# Tuning a minibinder against an HPt domain-containing protein

The target is an HPt domain-containing protein from Solirubrobacterales.

Target sequence: MALSETPLAQLPDTVQTAIDKLRGEMGGDGPLRMMVGLWVDQLESLLEDLRLGARHGDGGQLAAAAHRLKGTCALLGAHDLRARAAAIELAGLDGLPRTVEEDVDRFAVEARAFARLLESLR

Starting minibinder: PLEDFEELVKDSKSPKKKIKGYAILIKAAKRKGDIEEVEEVGELLEKVVEQNDIKNEKAKKTAEEALELVRKVREENNN

Predicted structure:
Amino acid sequence: MALSETPLAQLPDTVQTAIDKLRGEMGGDGPLRMMVGLWVDQLESLLEDLRLGARHGDGGQLAAAAHRLKGTCALLGAHDLRARAAAIELAGLDGLPRTVEEDVDRFAVEARAFARLLESLR
Amino acid sequence: PLEDFEELVKDSKSPKKKIKGYAILIKAAKRKGDIEEVEEVGELLEKVVEQNDIKNEKAKKTAEEALELVRKVREENNN
Repeated sequence: MALSETPLAQLPDTVQTAIDKLRGEMGGDGPLRMMVGLWVDQLESLLEDLRLGARHGDGGQLAAAAHRLKGTCALLGAHDLRARAAAIELAGLDGLPRTVEEDVDRFAVEARAFARLLESLR
Repeated sequence: PLEDFEELVKDSKSPKKKIKGYAILIKAAKRKGDIEEVEEVGELLEKVVEQNDIKNEKAKKTAEEALELVRKVREENNN
């Protein structure tokens, strides 16, 4: 089945545009589905790295995980998630604001919601 | 954008998924004419094949086809 026949309409316009572009660049639905699957499979590990980095005050761990999420969110056109990941990355590099655990928790909620929408593309 | 996908593939713990992902990247880089990327990802694929005993026939065929593309790109760049 073509990916356009699932709940793509529930995705932000920038994500739909990015997915259409990636489908062409990757050589079709199969390769796109592979990339989406890798993103979803790795999400919980990266979120745990963020959580532990924030909880333990480990700016390096926090920044590294956030950097990875920033890049992969950018790939999928998830601009709001990318912006939040970028802010968390900077927090890890420049100092940990008192809100860092809350910021990571909020990111995790939104990233998991995005992953649920992507499940129809695997 | 393909650099971000490359990072996803690097982090996979499955040699079979790595082979499939790197093959996709090599083909995409070749379509874009990005010779440096073809070489870079080709080396990554070679390492996966060298470091693992790949028993899956589809994975073996995928790796061989992708590495043949890399060899052709290398030959074209020697002119």

Every structure here is a computer model, and every effect on binding is predicted from those models rather than measured.

## Design 1: V9A

V9A is predicted to diminish binding. Val9, in the binder's first helix, rests against the target's Leu38, which the shorter alanine hardly reaches. A new salt bridge from binder Glu7 to target Arg68 apparently cannot make up for the lost hydrophobic contact, so the starting sequence remains the working design.

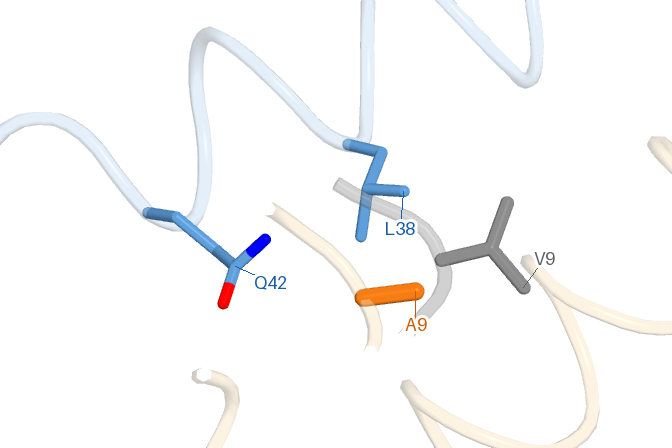
V9A beside target Leu38 and Gln42, with the old side chain in gray, the new one in orange and target residues in blue. Here and below, any dashes link polar atoms that lie close in one sampled model; only those that persist from model to model count as bonds in the text.

## Design 2: I24F

With I24F, the prediction is essentially unchanged. Ile24, in the binder's second helix, touches target Pro31 and Met34; phenylalanine keeps Pro31 but trades Met34 for Met26. Binder Phe5 picks up Met34, while binder Arg31 loses its hydrogen bond to the backbone of target Glu25, and binder Lys17 ends up near the like-charged target Arg122. Gains and losses seem to cancel, and isoleucine stays.

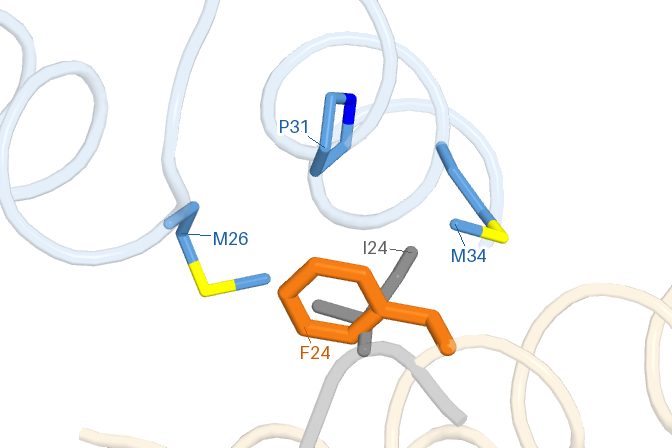
I24F with target Met26, Pro31 and Met34.

## Design 3: R31K

R31K comes out level with the working design in the prediction. Arg31, in the binder's second helix, donates a hydrogen bond to the backbone of target Glu25. Lysine keeps the positive charge but finds no lasting partner, which suggests that this bond is dispensable here. The mutation is not adopted.

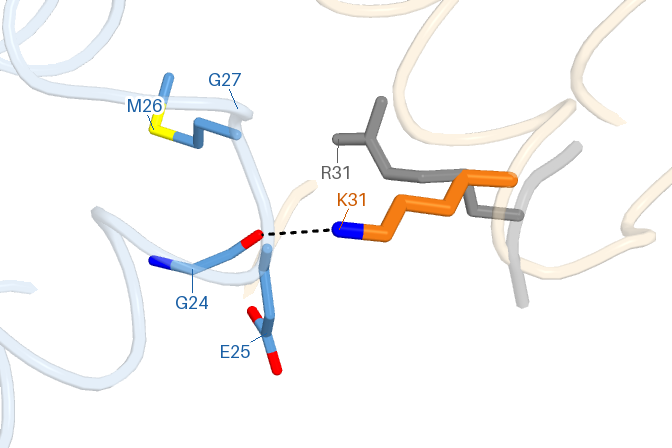
R31K near target Gly24, Glu25, Met26 and Gly27.

## Design 4: E7Q

E7Q comes out ahead in the prediction. Glu7, in the binder's first helix, only grazes target Arg68, whereas glutamine settles against it. Elsewhere, binder Phe5 loses touch with target Leu38. Removing a negative charge beside an arginine is a surprising way to gain, but the glutamate forms no salt bridge in the starting model, and a closer fit may be worth more. E7Q joins the working design.

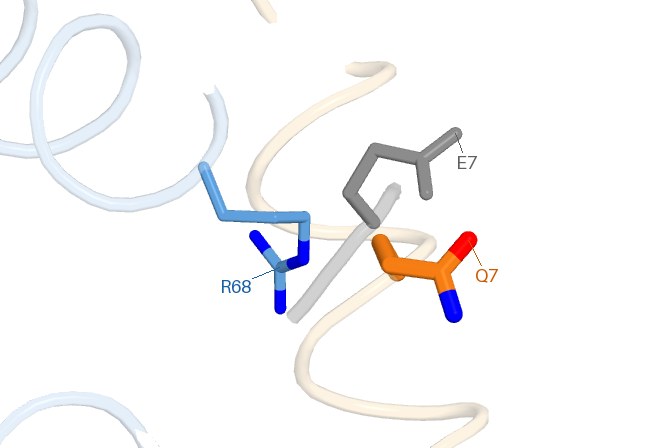
E7Q next to target Arg68.

## Design 5: K17V

The mutation K17V is predicted to weaken binding. From the binder's second helix, Lys17 forms a salt bridge with target Asp41. Valine, short and uncharged, leans on target Leu38 instead, and binder Phe5 regains Leu38 too. The charge pair is probably worth more than this added hydrophobic contact, and lysine is kept.

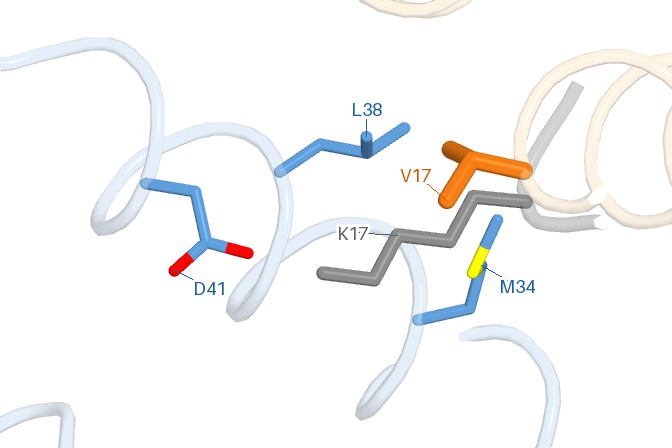
K17V with target Met34, Leu38 and Asp41.

## Design 6: D11V

D11V falls behind the working design in the prediction. Asp11, in the binder's first helix, makes a salt bridge with target Arg68. Valine still touches the arginine but cannot balance its charge, and binder Gln7 loses its own contact there. Mere proximity looks like a poor substitute for an ion pair, so aspartate stays.

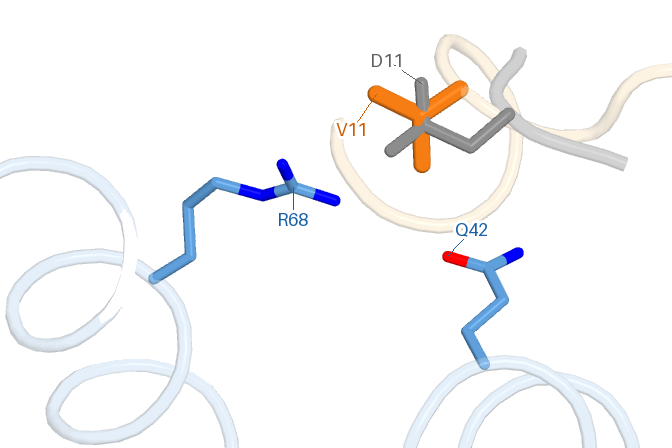
D11V alongside target Gln42 and Arg68.

## Design 7: V9G

V9G is predicted to diminish binding sharply. In the working design, binder Val9 sits against target Met35. With glycine, the model cannot place the binder reliably, so there are no new contacts to interpret. Glycine removes the side chain and also tends to destabilize helices, and either effect could explain why it fares worse than alanine did. Valine remains.

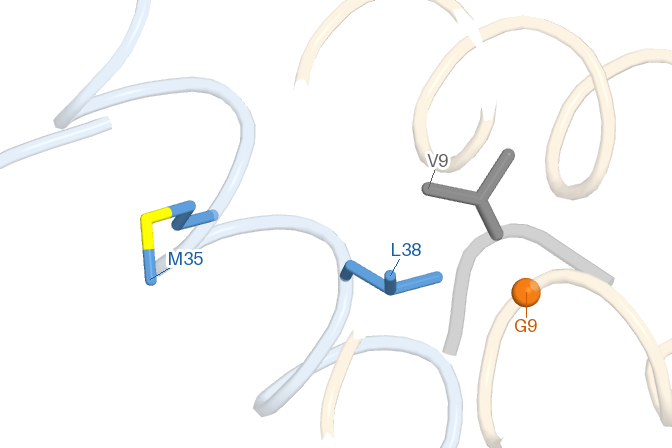
V9G with target Met35 and Leu38.

## Design 8: S12A

The prediction puts S12A ahead. Ser12 lies in the loop after the binder's first helix and only brushes target Leu38 and Gln42, as does alanine. The visible difference is elsewhere: binder Leu25 now meets target Met35. A subtle shift in how the helices sit is possible, but the local contacts do not explain the gain. The working design now carries E7Q and S12A.

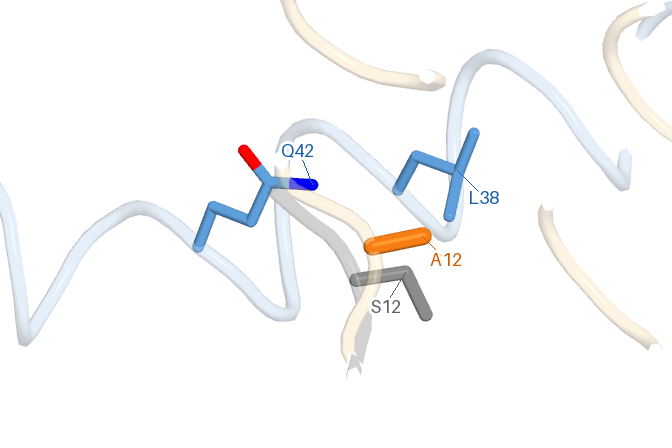
S12A near target Leu38 and Gln42.

## Design 9: R31L

R31L comes out behind in the prediction. Binder Arg31 now hydrogen-bonds to the backbone of target Glu25 and Met26, while leucine holds no stable contact. Lysine also lost the backbone bonding, with no penalty, so the difference may lie in keeping a long, positively charged side chain, although lysine was tried in an earlier background. Arginine stays.

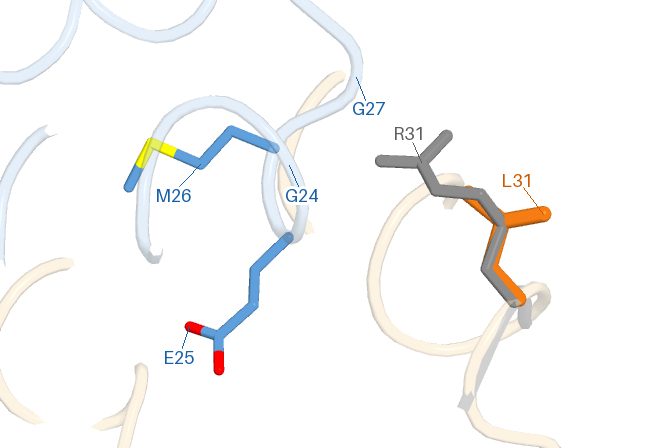
R31L beside the target stretch from Gly24 to Gly27.

## Design 10: L8Q

A large drop in binding is predicted for L8Q. Leu8, in the binder's first helix, nestles against target Leu38, Trp39 and Thr72, with a backbone hydrogen bond to Gln42. Glutamine preserves all of these except Trp39. Binder Phe5 also gives up target Leu22 and Leu75 while gaining Leu38, and binder Val9 loses target Met35. A polar amide in this greasy spot seems to unsettle the neighboring contacts, and leucine is retained.

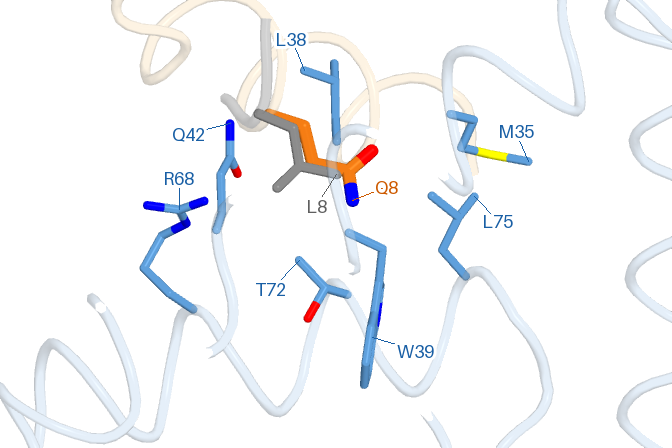
L8Q among target Met35, Leu38, Trp39, Gln42, Arg68, Thr72 and Leu75.

## Design 11: L8Y

L8Y lands far behind in the prediction. Where binder Leu8 fits against target Leu38, Trp39 and Thr72, tyrosine leaves the model without a dependable binding position. Its ring may be too bulky or its hydroxyl too polar. Together with the glutamine result, this suggests a site that wants a nonpolar side chain of about leucine's size. Leu8 stays.

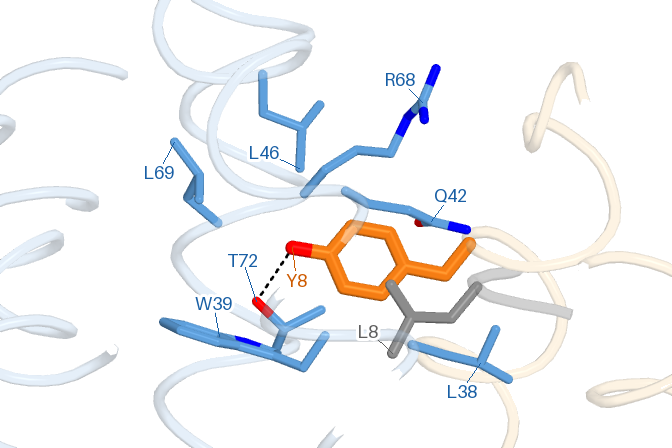
L8Y with target Leu38, Trp39, Gln42, Leu46, Arg68, Leu69 and Thr72.

## Design 12: R31H

R31H is predicted to diminish binding. Histidine does not sustain binder Arg31's hydrogen bonds to the backbone of target Glu25 and Met26. Farther off, binder Phe5 loses target Leu22 and Leu75, and binder Val9 loses target Met35. Histidine is shorter than arginine and mostly neutral, so the result fits the idea that length and charge matter here. The working design is unchanged.

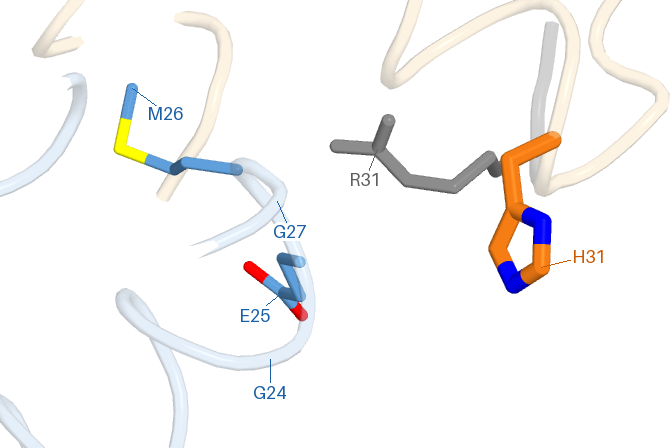
R31H near target Gly24, Glu25, Met26 and Gly27.

## Design 13: Q7R

Q7R makes no real difference to predicted binding. Like binder Gln7, arginine lies against target Arg68, but it brings like charges close together. The expected repulsion does not show in the outcome, perhaps because contact matters more than charge at this position. Glutamine is kept.

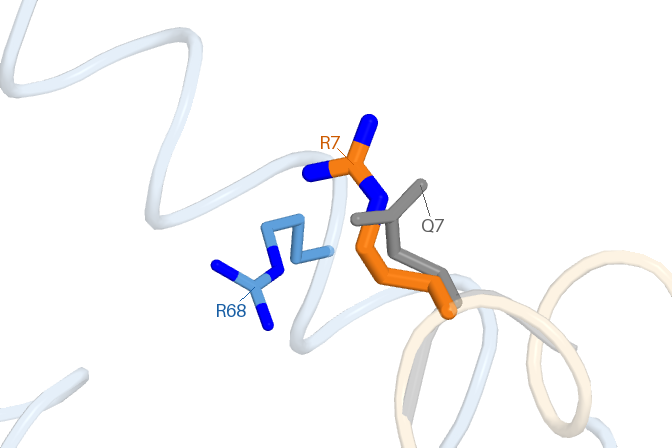
Q7R next to target Arg68.

## Design 14: D4E

For D4E, the prediction is a tie. Asp4, near the start of the binder's first helix, touches target Gly71 and Thr72. The longer glutamate keeps Gly71 and reaches Leu75 in place of Thr72. With the charge conserved, this looks like an even exchange, and aspartate stays.

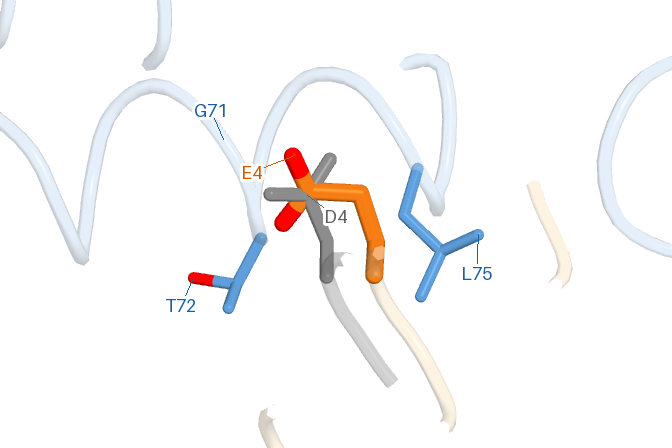
D4E with target Gly71, Thr72 and Leu75.

## Design 15: K17F

K17F comes out far behind in the prediction. Binder Lys17 lies along target Met34 and pairs with Asp41; phenylalanine abandons both for Leu38 and Gln42. Binder Phe5 swaps target Leu22 for Leu38, and binder Val9 and Ile24 both lose target Met35. As with valine, the salt bridge is gone, and the bulky ring may also pry the hydrophobic surfaces apart. Lysine remains.

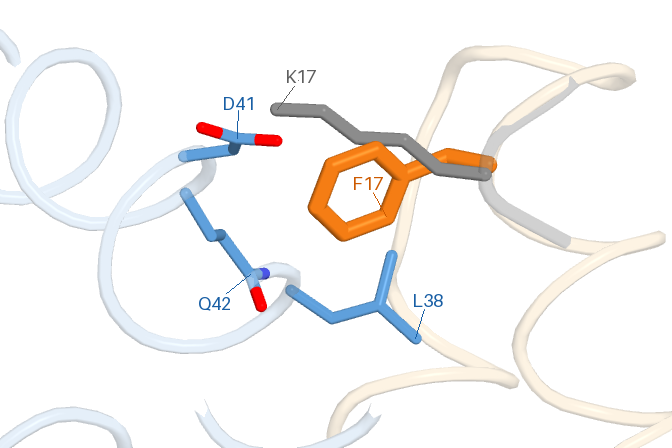
K17F with target Leu38, Asp41 and Gln42, the old binder overlaid on the new pose.

## Design 16: F5L

F5L is predicted to boost binding substantially. Phe5, in the binder's first helix, contacts target Leu22, Met26, Met35 and Leu75, and leucine keeps the very same partners. The new contact is between binder Leu25 and target Met26. A smaller, more flexible side chain may fit this hydrophobic pocket better and let the second helix settle closer, though the contacts alone hardly account for so large a gain. F5L enters the working design.

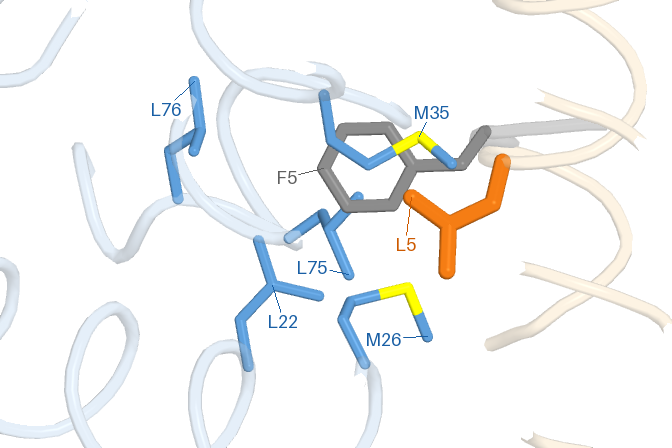
F5L among target Leu22, Met26, Met35, Leu75 and Leu76.

## The resulting binder

The best design combines E7Q, S12A and F5L. It comes out far ahead of the starting binder in the prediction, with a confidently modelled interface.

Final sequence: PLEDLEQLVKDAKSPKKKIKGYAILIKAAKRKGDIEEVEEVGELLEKVVEQNDIKNEKAKKTAEEALELVRKVREENNN

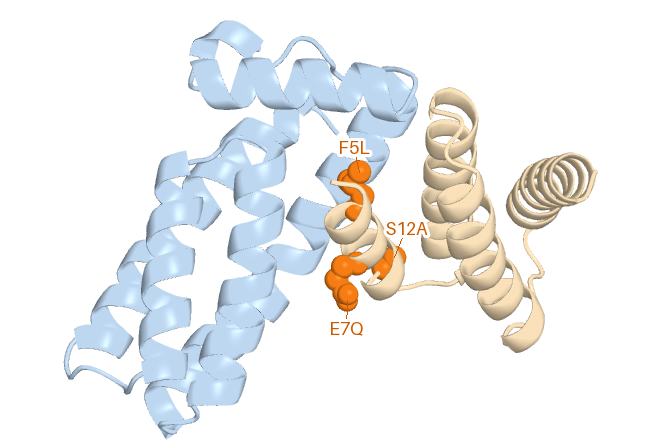
The final complex, with the target in pale blue, the binder in pale orange and the mutated side chains as orange spheres.

## What this target wants

The predictions favor medium-sized aliphatic side chains against the target's hydrophobic face. Binder Leu5 sits among target Leu22, Met26, Met35 and Leu75, binder Leu8 meets target Leu38 and Trp39, and binder Val9 covers target Met35. From the second helix, binder Ile24 and Leu25 add contact with the target's methionines. Extra bulk brings no predicted benefit: leucine beats phenylalanine at position 5, and phenylalanine only ties at position 24.

Around this core, the predictions favor matched charges, with binder Asp11 facing target Arg68 and binder Lys17 facing target Asp41. Binder position 31, near the backbone of target Glu25 and Met26, appears to prefer a long, positive side chain. Glutamine edges out glutamate at binder position 7, where arginine does about as well. Alanine is preferred to serine at position 12, and either acidic residue serves at position 4.

The changes to avoid, according to these models, are shrinking binder Val9, putting a polar or bulky residue in place of Leu8, replacing Arg31 with leucine or histidine, and trading either salt bridge for hydrophobic contact.